# Tuning a nanobody against a YCII-related protein

The target is a bacterial YCII-related domain-containing protein. The site was a helical stretch and the loop following it.

Target sequence: MPDFMFVYHGGKPPESQEAIDKAMAAWGKWMQDHGPALTDAGNPVGMSKTVTSSGTTDNGGANPVSGYSIVSAADIAEACRIASSNPMVAGGGSVEVAEIVPISM

Starting nanobody: QVQLQESGGGLVQAGGSLRLSCAASGRTFFILLVGWFRQAPGKEREFVAAIKKYPDKTYDADSVKGRFAISRDNAKNTVYLQMNSLKPEDTAVYYCAASKSKRNYDREEAYDYWGQGTQVTVSS

Backbone model:
């Protein structure tokens, strides 16, 4: 069964303990609802930079990454259905869903 | 940053029982796998048991199947290893380990965080 990288973009940091608690509860529910598919819970990430042959830009340019997870699903359509209920979507961010292609070496 | 603290080790007669505890603190919300490994003097560290989260699923090494049982208390962020019918060959340092990934539960390379270990000695 293929693995998909969920790359989280954007979202707002919680501004209060109440907002933090609500966010953690939503993430817990999402992980429980999709537990069999969740291969790696991932991590949030800090500020990003994009490096090209012409230099370095802050915050991944226009669409900075904010975290990741790894999800197992039969196909990308199923992976996107799992992503659609992720707390990042309701919180104004997004989930980029990409199939991980294993390297046979 | 996850901290794991084992407890419950000690000296026990063959045929006896011990219950090991692994208390987790820090960023534990994303831990999906907790395992127990052991290392006897002069031997490589070996897998003993593991428990996955969402849903809870347990796995045991053949050498301990039917004698050891792993369980979890989510309210206390603690995983237990109940060891029954202990034998002298169970003598080892027992390590708790944790991972954000559910994969390769029986391989020590799969685990991101390790405790310091607790000694279990089974006398004949």
């Amino acid at each position: 069964m293929p693995d998909f990288m969920f790359v989280y973009h954007g979202g707002k940091p919680p501004e209060s303990q109440e907002a933090i608690d609500k966010a953690m509860a939503a993430w817990g529910k999402w992980m429980q609802d999709h537990g069999p598919a969740l291969t790696d819970a991932g991590n949030p990430v800090g500020m990003s930079k994009t490096v090209t042959s012409s230099g370095t830009t802050d915050n991944g340019g226009a669409n900075p990454v904010s975290g990741y997870s790894i999800v197992s699903a039969a196909d990308i359509a199923e992976a996107c259905r799992i992503a659609s209920s992720n707390p990042m979507v309701a919180g104004g961010g997004s989930v980029e869903v990409a199939e991980i292609v294993p390297i046979s070496m | 940053q996850v901290q794991l603290q084992e407890s419950g080790g000690g000296l026990v007669q063959a045929g006896g029982s011990l219950r090991l505890s692994c208390a987790a603190s820090g960023r534990t919300f994303f831990i999906l796998l907790v395992g127990w490994f052991r290392q006897a003097p002069g031997k490589e560290r070996e897998f003993v048991a593991a428990i996955k989260k969402y849903p809870d699923k347990t796995y045991d090494a053949d050498s301990v199947k039917g004698r050891f049982a792993i369980s979890r208390d989510n309210a206390k962020n603690t995983v237990y290893l109940q060891m029954n019918s202990l034998k002298p060959e169970d003598t080892a340092v027992y390590y708790c380990a944790a991972s954000k990934s559910k994969r390769n539960y029986d391989r020590e390379e799969a685990y991101d965080y390790w405790g310091q270990g607790t000694q279990v000695t089974v006398s004949s």

Numbering runs sequentially along each chain, without an antibody scheme. The binder's CDR1 lay against target M24, W27, G28 and M31 and reached the loop, CDR2 covered the helical residues up to P36, and CDR3 followed the loop through N43. All structures and binding effects here are computed estimates, which only experiments could confirm.

Substitutions are always in the binder. Each trial was compared with the best design to that point, called the working design.

## Trial 1: Position 32

L to E at position 32 was computed to be strongly unfavorable. This CDR1 leucine had rested against target L38, D40 and A41, and the variant had no reliable pose. A carboxylate probably suited neither the nonpolar side chains nor the acidic D40. The starting design was kept.

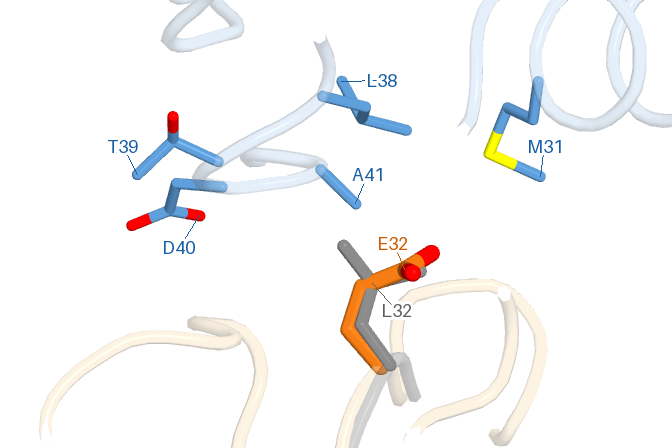
L to E at position 32, overlaid on the earlier pose near target L38, D40 and A41, with the old side chain gray, the new one orange and target residues blue. Here and below, any dashes link polar atoms that lie close in one sampled model; the discussion ignores those that don't recur across predictions.

## Trial 2: Positions 29 and 32

F to L at position 29 with L to Y at position 32 was also computed to be very unfavorable, and was dropped. Binder F29 had covered target M24, W27, G28 and M31. No dependable pose emerged, so contacts could not show which substitution was responsible.

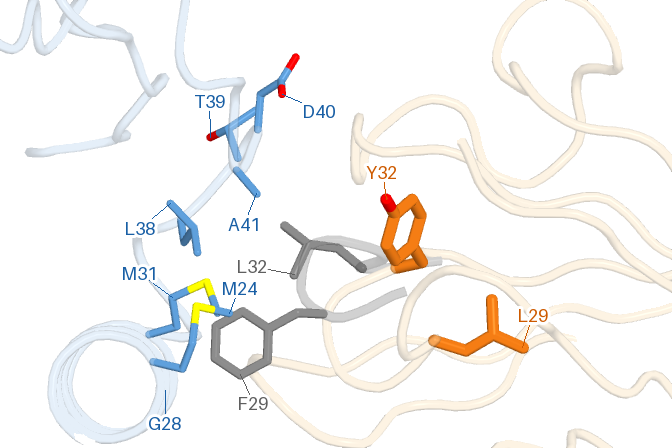
F to L at position 29 and L to Y at position 32, overlaid on the earlier pose near target M24, M31, L38 and A41.

## Trial 3: Positions 100 and 103

Together, K to S at position 100 and R to E at position 103 were computed to be favorable. In CDR3, serine kept the backbone hydrogen bond to target A41 and traded lysine's contacts with G42 and N43 for a hydrogen bond to D40. Glutamate still touched target T39 but lacked arginine's salt bridge to D3.

Nearby, binder K102 gained a bond to the target L38 backbone, while binder S101 lost one to T39. Both substitutions entered the working design, their separate effects unresolved.

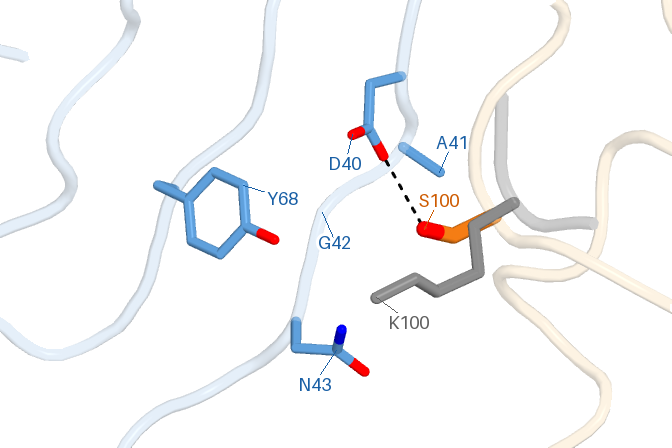
K to S at position 100, beside target D40, A41, G42 and N43.

## Trial 4: Position 29

The computed effect of F to M at position 29 was favorable, and it was carried forward. Methionine touched only target M24, whereas phenylalanine had also reached W27, G28 and M31. Binder F30 gained target W27 and lost P44, so the flexible methionine may have let its neighbor settle against the helix.

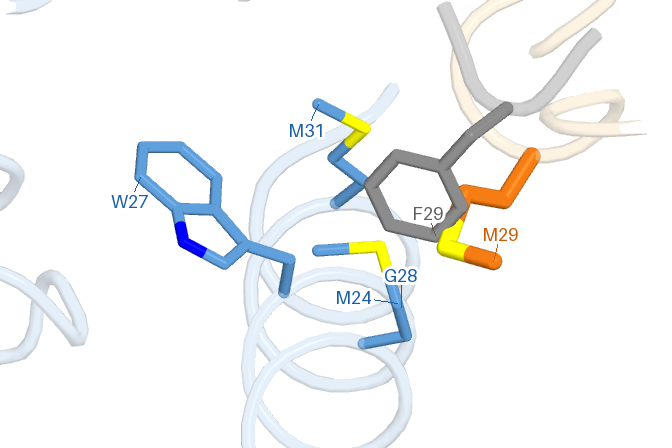
F to M at position 29, facing target M24, W27, G28 and M31.

## Trial 5: Position 100

S to K at position 100, a reversion, was computed to be unfavorable. Lysine gave up the hydrogen bond to target D40 and formed others to N43 and the G42 backbone. Binder M29 lost target M24 and binder L32 lost A41, which may have outweighed the new bonds. Serine stayed.

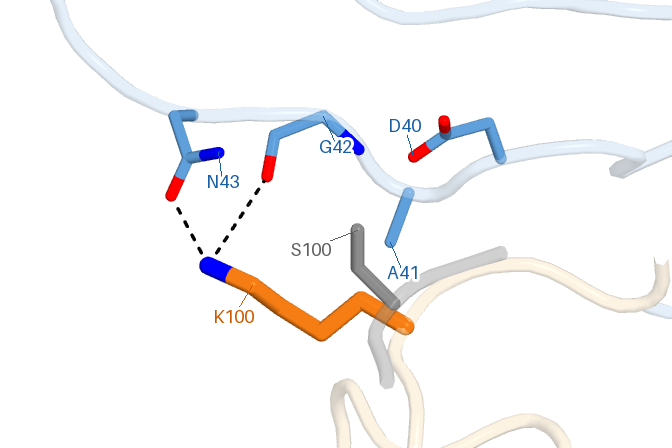
S to K at position 100, along target D40 through N43.

## Trial 6: Position 32

For L to S at position 32, the computed result was strongly unfavorable. Leucine had contacted target L38 and A41, but serine only grazed A41, and binder K102 lost its hold on L38 too. The small polar side chain probably left this nonpolar patch uncovered, and leucine was retained.

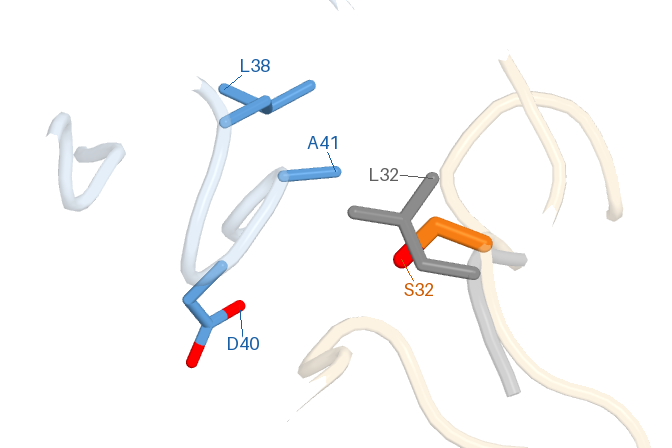
L to S at position 32, near target L38, D40 and A41.

## Trial 7: Positions 32 and 54

Combining L to M at position 32 with Y to D at position 54 was computed to be highly unfavorable. Methionine kept target A41 but missed L38. In CDR2, tyrosine had spanned target M31, Q32, G35 and P36, while aspartate made no lasting contact. Either loss could have mattered, and neither substitution was kept.

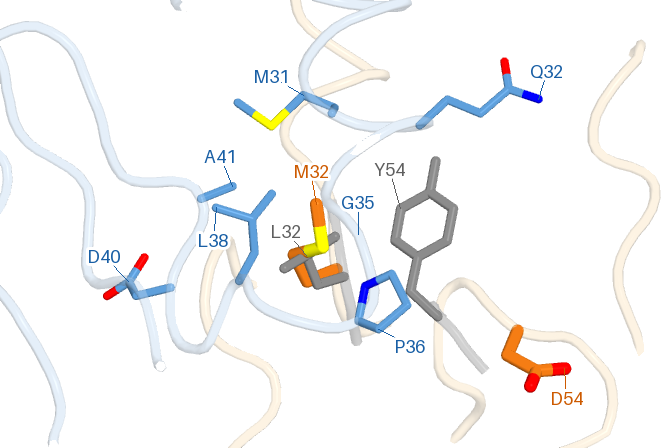
L to M at position 32 and Y to D at position 54, with target M31, Q32, G35, P36, L38 and A41.

## Trial 8: Position 103

Reverting E to R at position 103 was computed to be roughly neutral. Arginine restored the salt bridge to target D3 and still touched T39. Exposed salt bridges often add little, because water solvates both charges well. This suggested that serine had supplied more of the gain in trial 3. Glutamate remained.

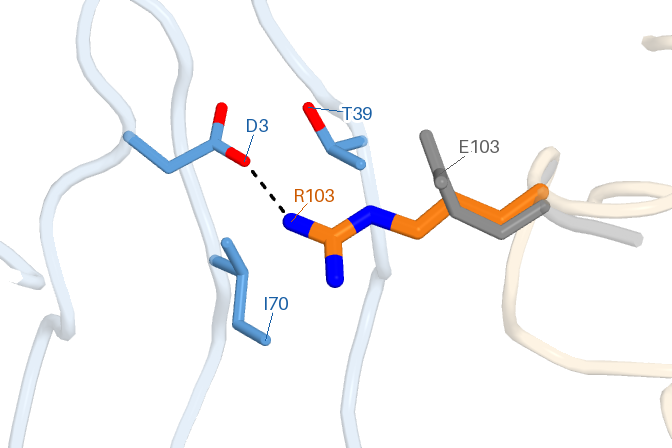
E to R at position 103, near target D3 and T39.

## Trial 9: Positions 29 and 112

M to F at position 29 with D to K at position 112 made little computed difference. Phenylalanine regained target W27, G28 and M31. Lysine in CDR3 brushed target N43, where aspartate had had no stable partner. Opposing effects could have cancelled, and the working design stood.

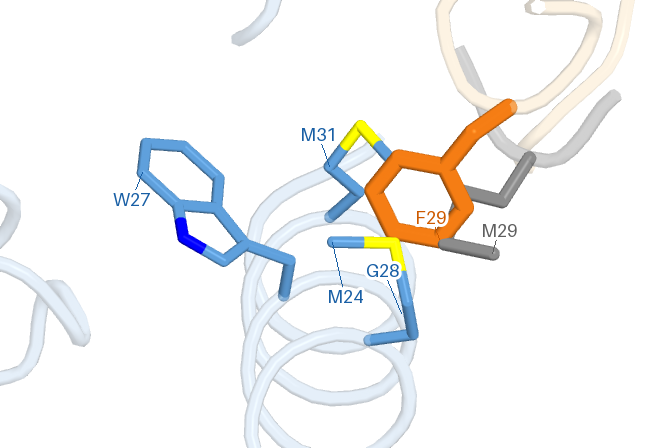
M to F at position 29, against target M24, W27, G28 and M31.

## Trial 10: Position 27

R to Y at position 27 was computed to be about neutral. The CDR1 arginine had made no persistent contact, whereas tyrosine reached target M24, and binder M29 picked up G28. Extra coverage at this edge of the site apparently added little, so arginine was kept.

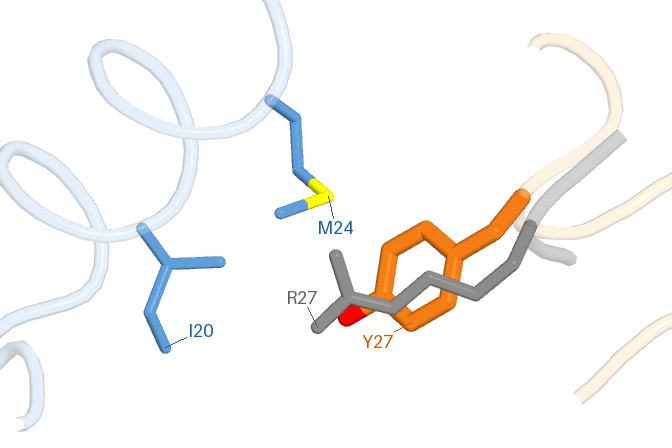
R to Y at position 27, near target I20 and M24.

## Trial 11: Positions 32 and 54

The pairing of L to F at position 32 and Y to H at position 54 was computed to be unfavorable. Phenylalanine held target L38 and A41 and added M31. Histidine kept G35 and P36 but lost M31 and Q32. The smaller ring at 54 or the extra bulk at 32 could have been responsible, and both were discarded.

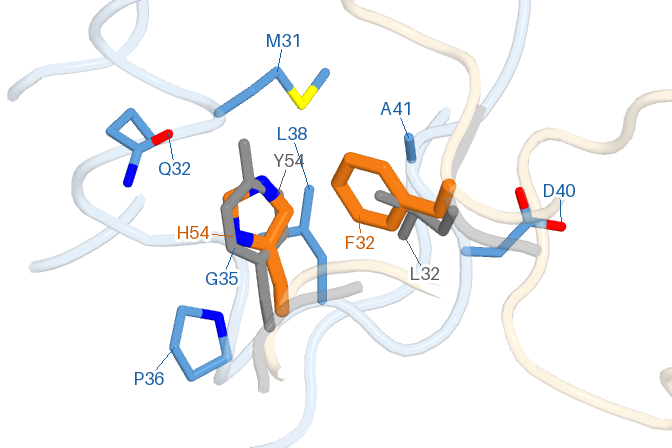
L to F at position 32 and Y to H at position 54, among target M31, Q32, G35, P36, L38 and A41.

## Trial 12: Position 54

On its own, Y to A at position 54 was computed to be unfavorable. Alanine touched only target G35, losing M31, Q32 and P36. Glycine leaves a flat spot on a helix, and tyrosine's broad ring probably covered it and its neighbors as a methyl group could not. Tyrosine stayed.

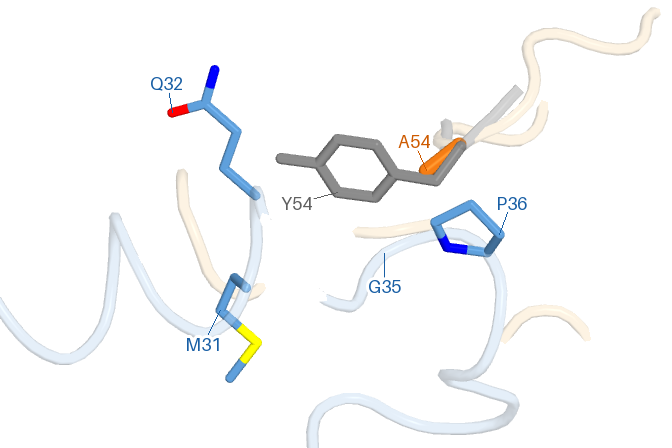
Y to A at position 54, over target M31, Q32, G35 and P36.

## Trial 13: Positions 55 and 100

P to E at position 55 together with S to K at position 100 was computed to be favorable, giving a new working design. Glutamate in CDR2 contacted target P36, which proline had no longer held steadily. Binder K102 gained a hydrogen bond to the P36 backbone, and binder M29 reached target G28.

Lysine 100 bonded to target A41, G42 and N43 just as in trial 5, where it had been unfavorable alone. The difference therefore pointed to glutamate 55, at least alongside lysine. Replacing the rigid proline may have helped the loops settle.

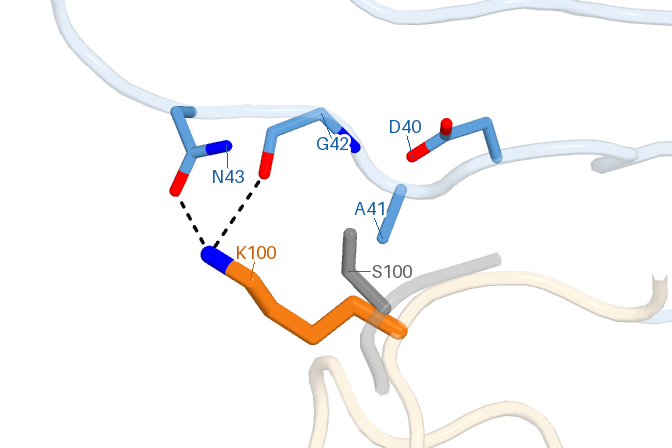
S to K at position 100, next to target D40, A41, G42 and N43.

## Trial 14: Positions 32 and 101

L to S at position 32 plus S to Y at position 101 was computed to be strongly unfavorable, and was rejected. Binder S101 had only skimmed target T39 and D40, and the variant had no trustworthy pose. Serine 32 had already been costly alone, so little could be inferred about the tyrosine.

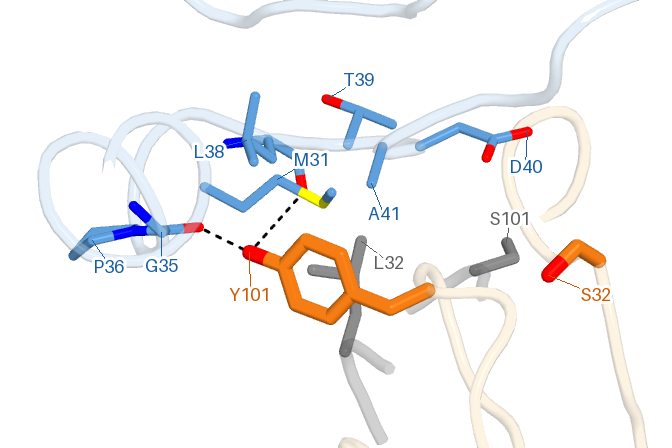
L to S at position 32 and S to Y at position 101, near target L38, T39, D40 and A41.

## Trial 15: Positions 29 and 100

An unfavorable result was computed for M to F at position 29 with K to R at position 100. Phenylalanine added target W27 and M31. Arginine kept the bonds to the A41 and G42 backbone but touched N43 without hydrogen bonding. That loss may have contributed, though neither substitution was isolated, and neither was adopted.

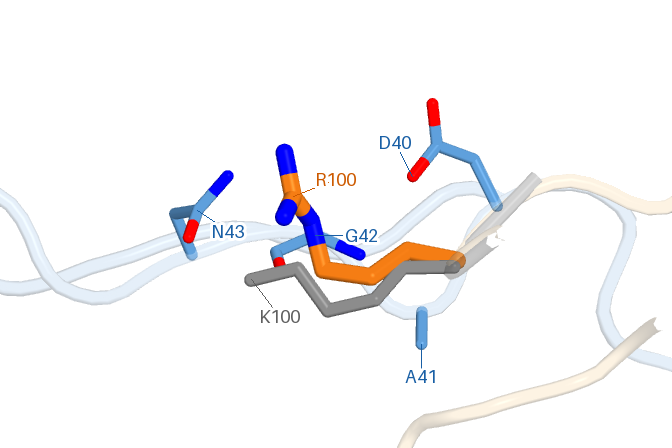
K to R at position 100, beside target A41, G42 and N43.

## Trial 16: Positions 54 and 103

Y to R at position 54 with E to R at position 103 was computed to be very unfavorable. Arginine 54 reached target M31, Q32 and G35 but lost P36, while arginine 103 restored the D3 salt bridge. Since the latter had been neutral earlier, position 54 was the likelier cause, with a flexible charged chain replacing a flat ring. The working design was unchanged.

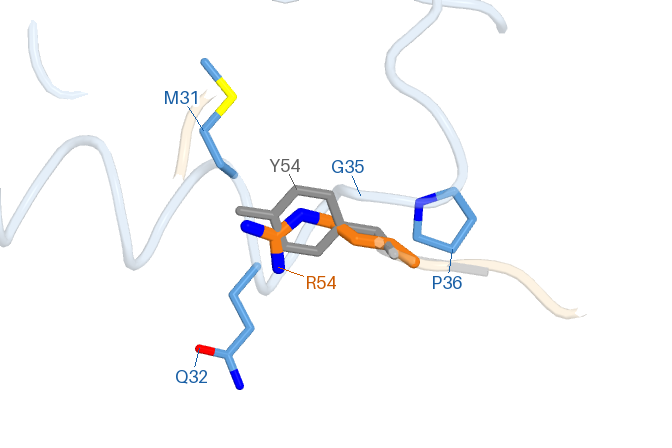
Y to R at position 54, facing target M31, Q32, G35 and P36.

## Trial 17: Positions 29 and 102

When M to F at position 29 accompanied K to R at position 102, the computed effect was strongly unfavorable. Arginine preserved lysine's hydrogen bonds to the backbone of target P36, L38 and T39. Phenylalanine added target W27, while binder F30 lost M31. These modest shifts did not explain so large a drop. The pair was dropped.

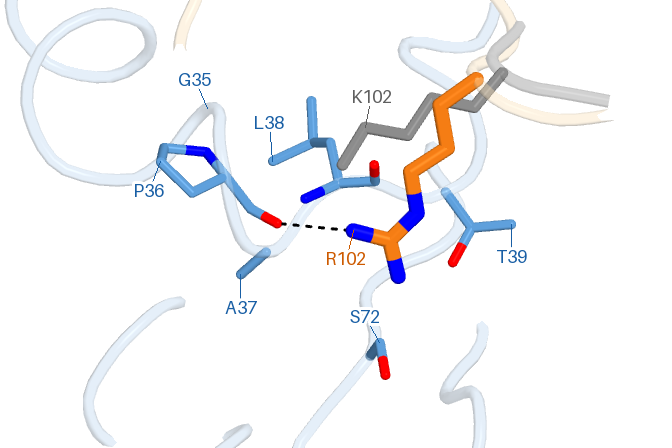
K to R at position 102, by target P36, L38 and T39.

## Trial 18: Positions 30 and 103

F to I at position 30 with E to R at position 103 was computed to be highly unfavorable, and was not kept. Phenylalanine had spanned target W27, M31 and A41, whereas the shorter, branched isoleucine scarcely reached A41. Binder Y54 also lost target P36, and binder K100 its bond to G42. Arginine 103 again paired with D3, and its earlier neutrality made the missing ring the more probable cause.

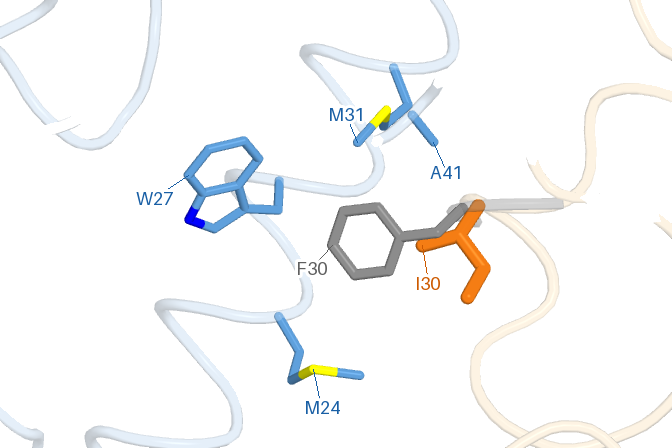
F to I at position 30, near target W27, M31 and A41.

## The resulting design and the target's preferences

The best design came from trial 13. It was computed to be far more favorable than the start, with a confidently predicted interface. Its net substitutions were F to M at position 29, P to E at position 55 and R to E at position 103.

Final nanobody: QVQLQESGGGLVQAGGSLRLSCAASGRTMFILLVGWFRQAPGKEREFVAAIKKYEDKTYDADSVKGRFAISRDNAKNTVYLQMNSLKPEDTAVYYCAASKSKENYDREEAYDYWGQGTQVTVSS

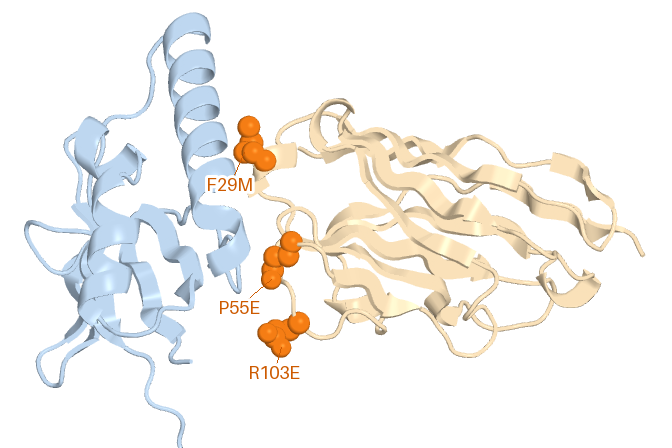
The whole final complex, with the target pale blue, the binder pale orange and side chains that differ from the start as orange spheres.

The predictions favored nonpolar coverage of the helix and nearby loop: phenylalanine at binder position 30 across target W27, M31 and A41, leucine at 32 against L38 and A41, and tyrosine at 54 over M31, Q32, G35 and P36. Flexible methionine at 29 suited target M24.

Along the target loop they favored hydrogen bonds, mostly to backbone, from lysines at binder positions 100 and 102. Lysine 100 was favorable in company with glutamate 55, while serine was preferred with proline there. The salt bridge from 103 and an aromatic residue at 27 offered no clear predicted benefit.

The clearest things to avoid were a small polar or acidic residue at 32 and truncation of the ring at 54. Variants with a charge at 54, isoleucine at 30, or arginine at 100 or 102 were also computed to be unfavorable, though each carried a second substitution.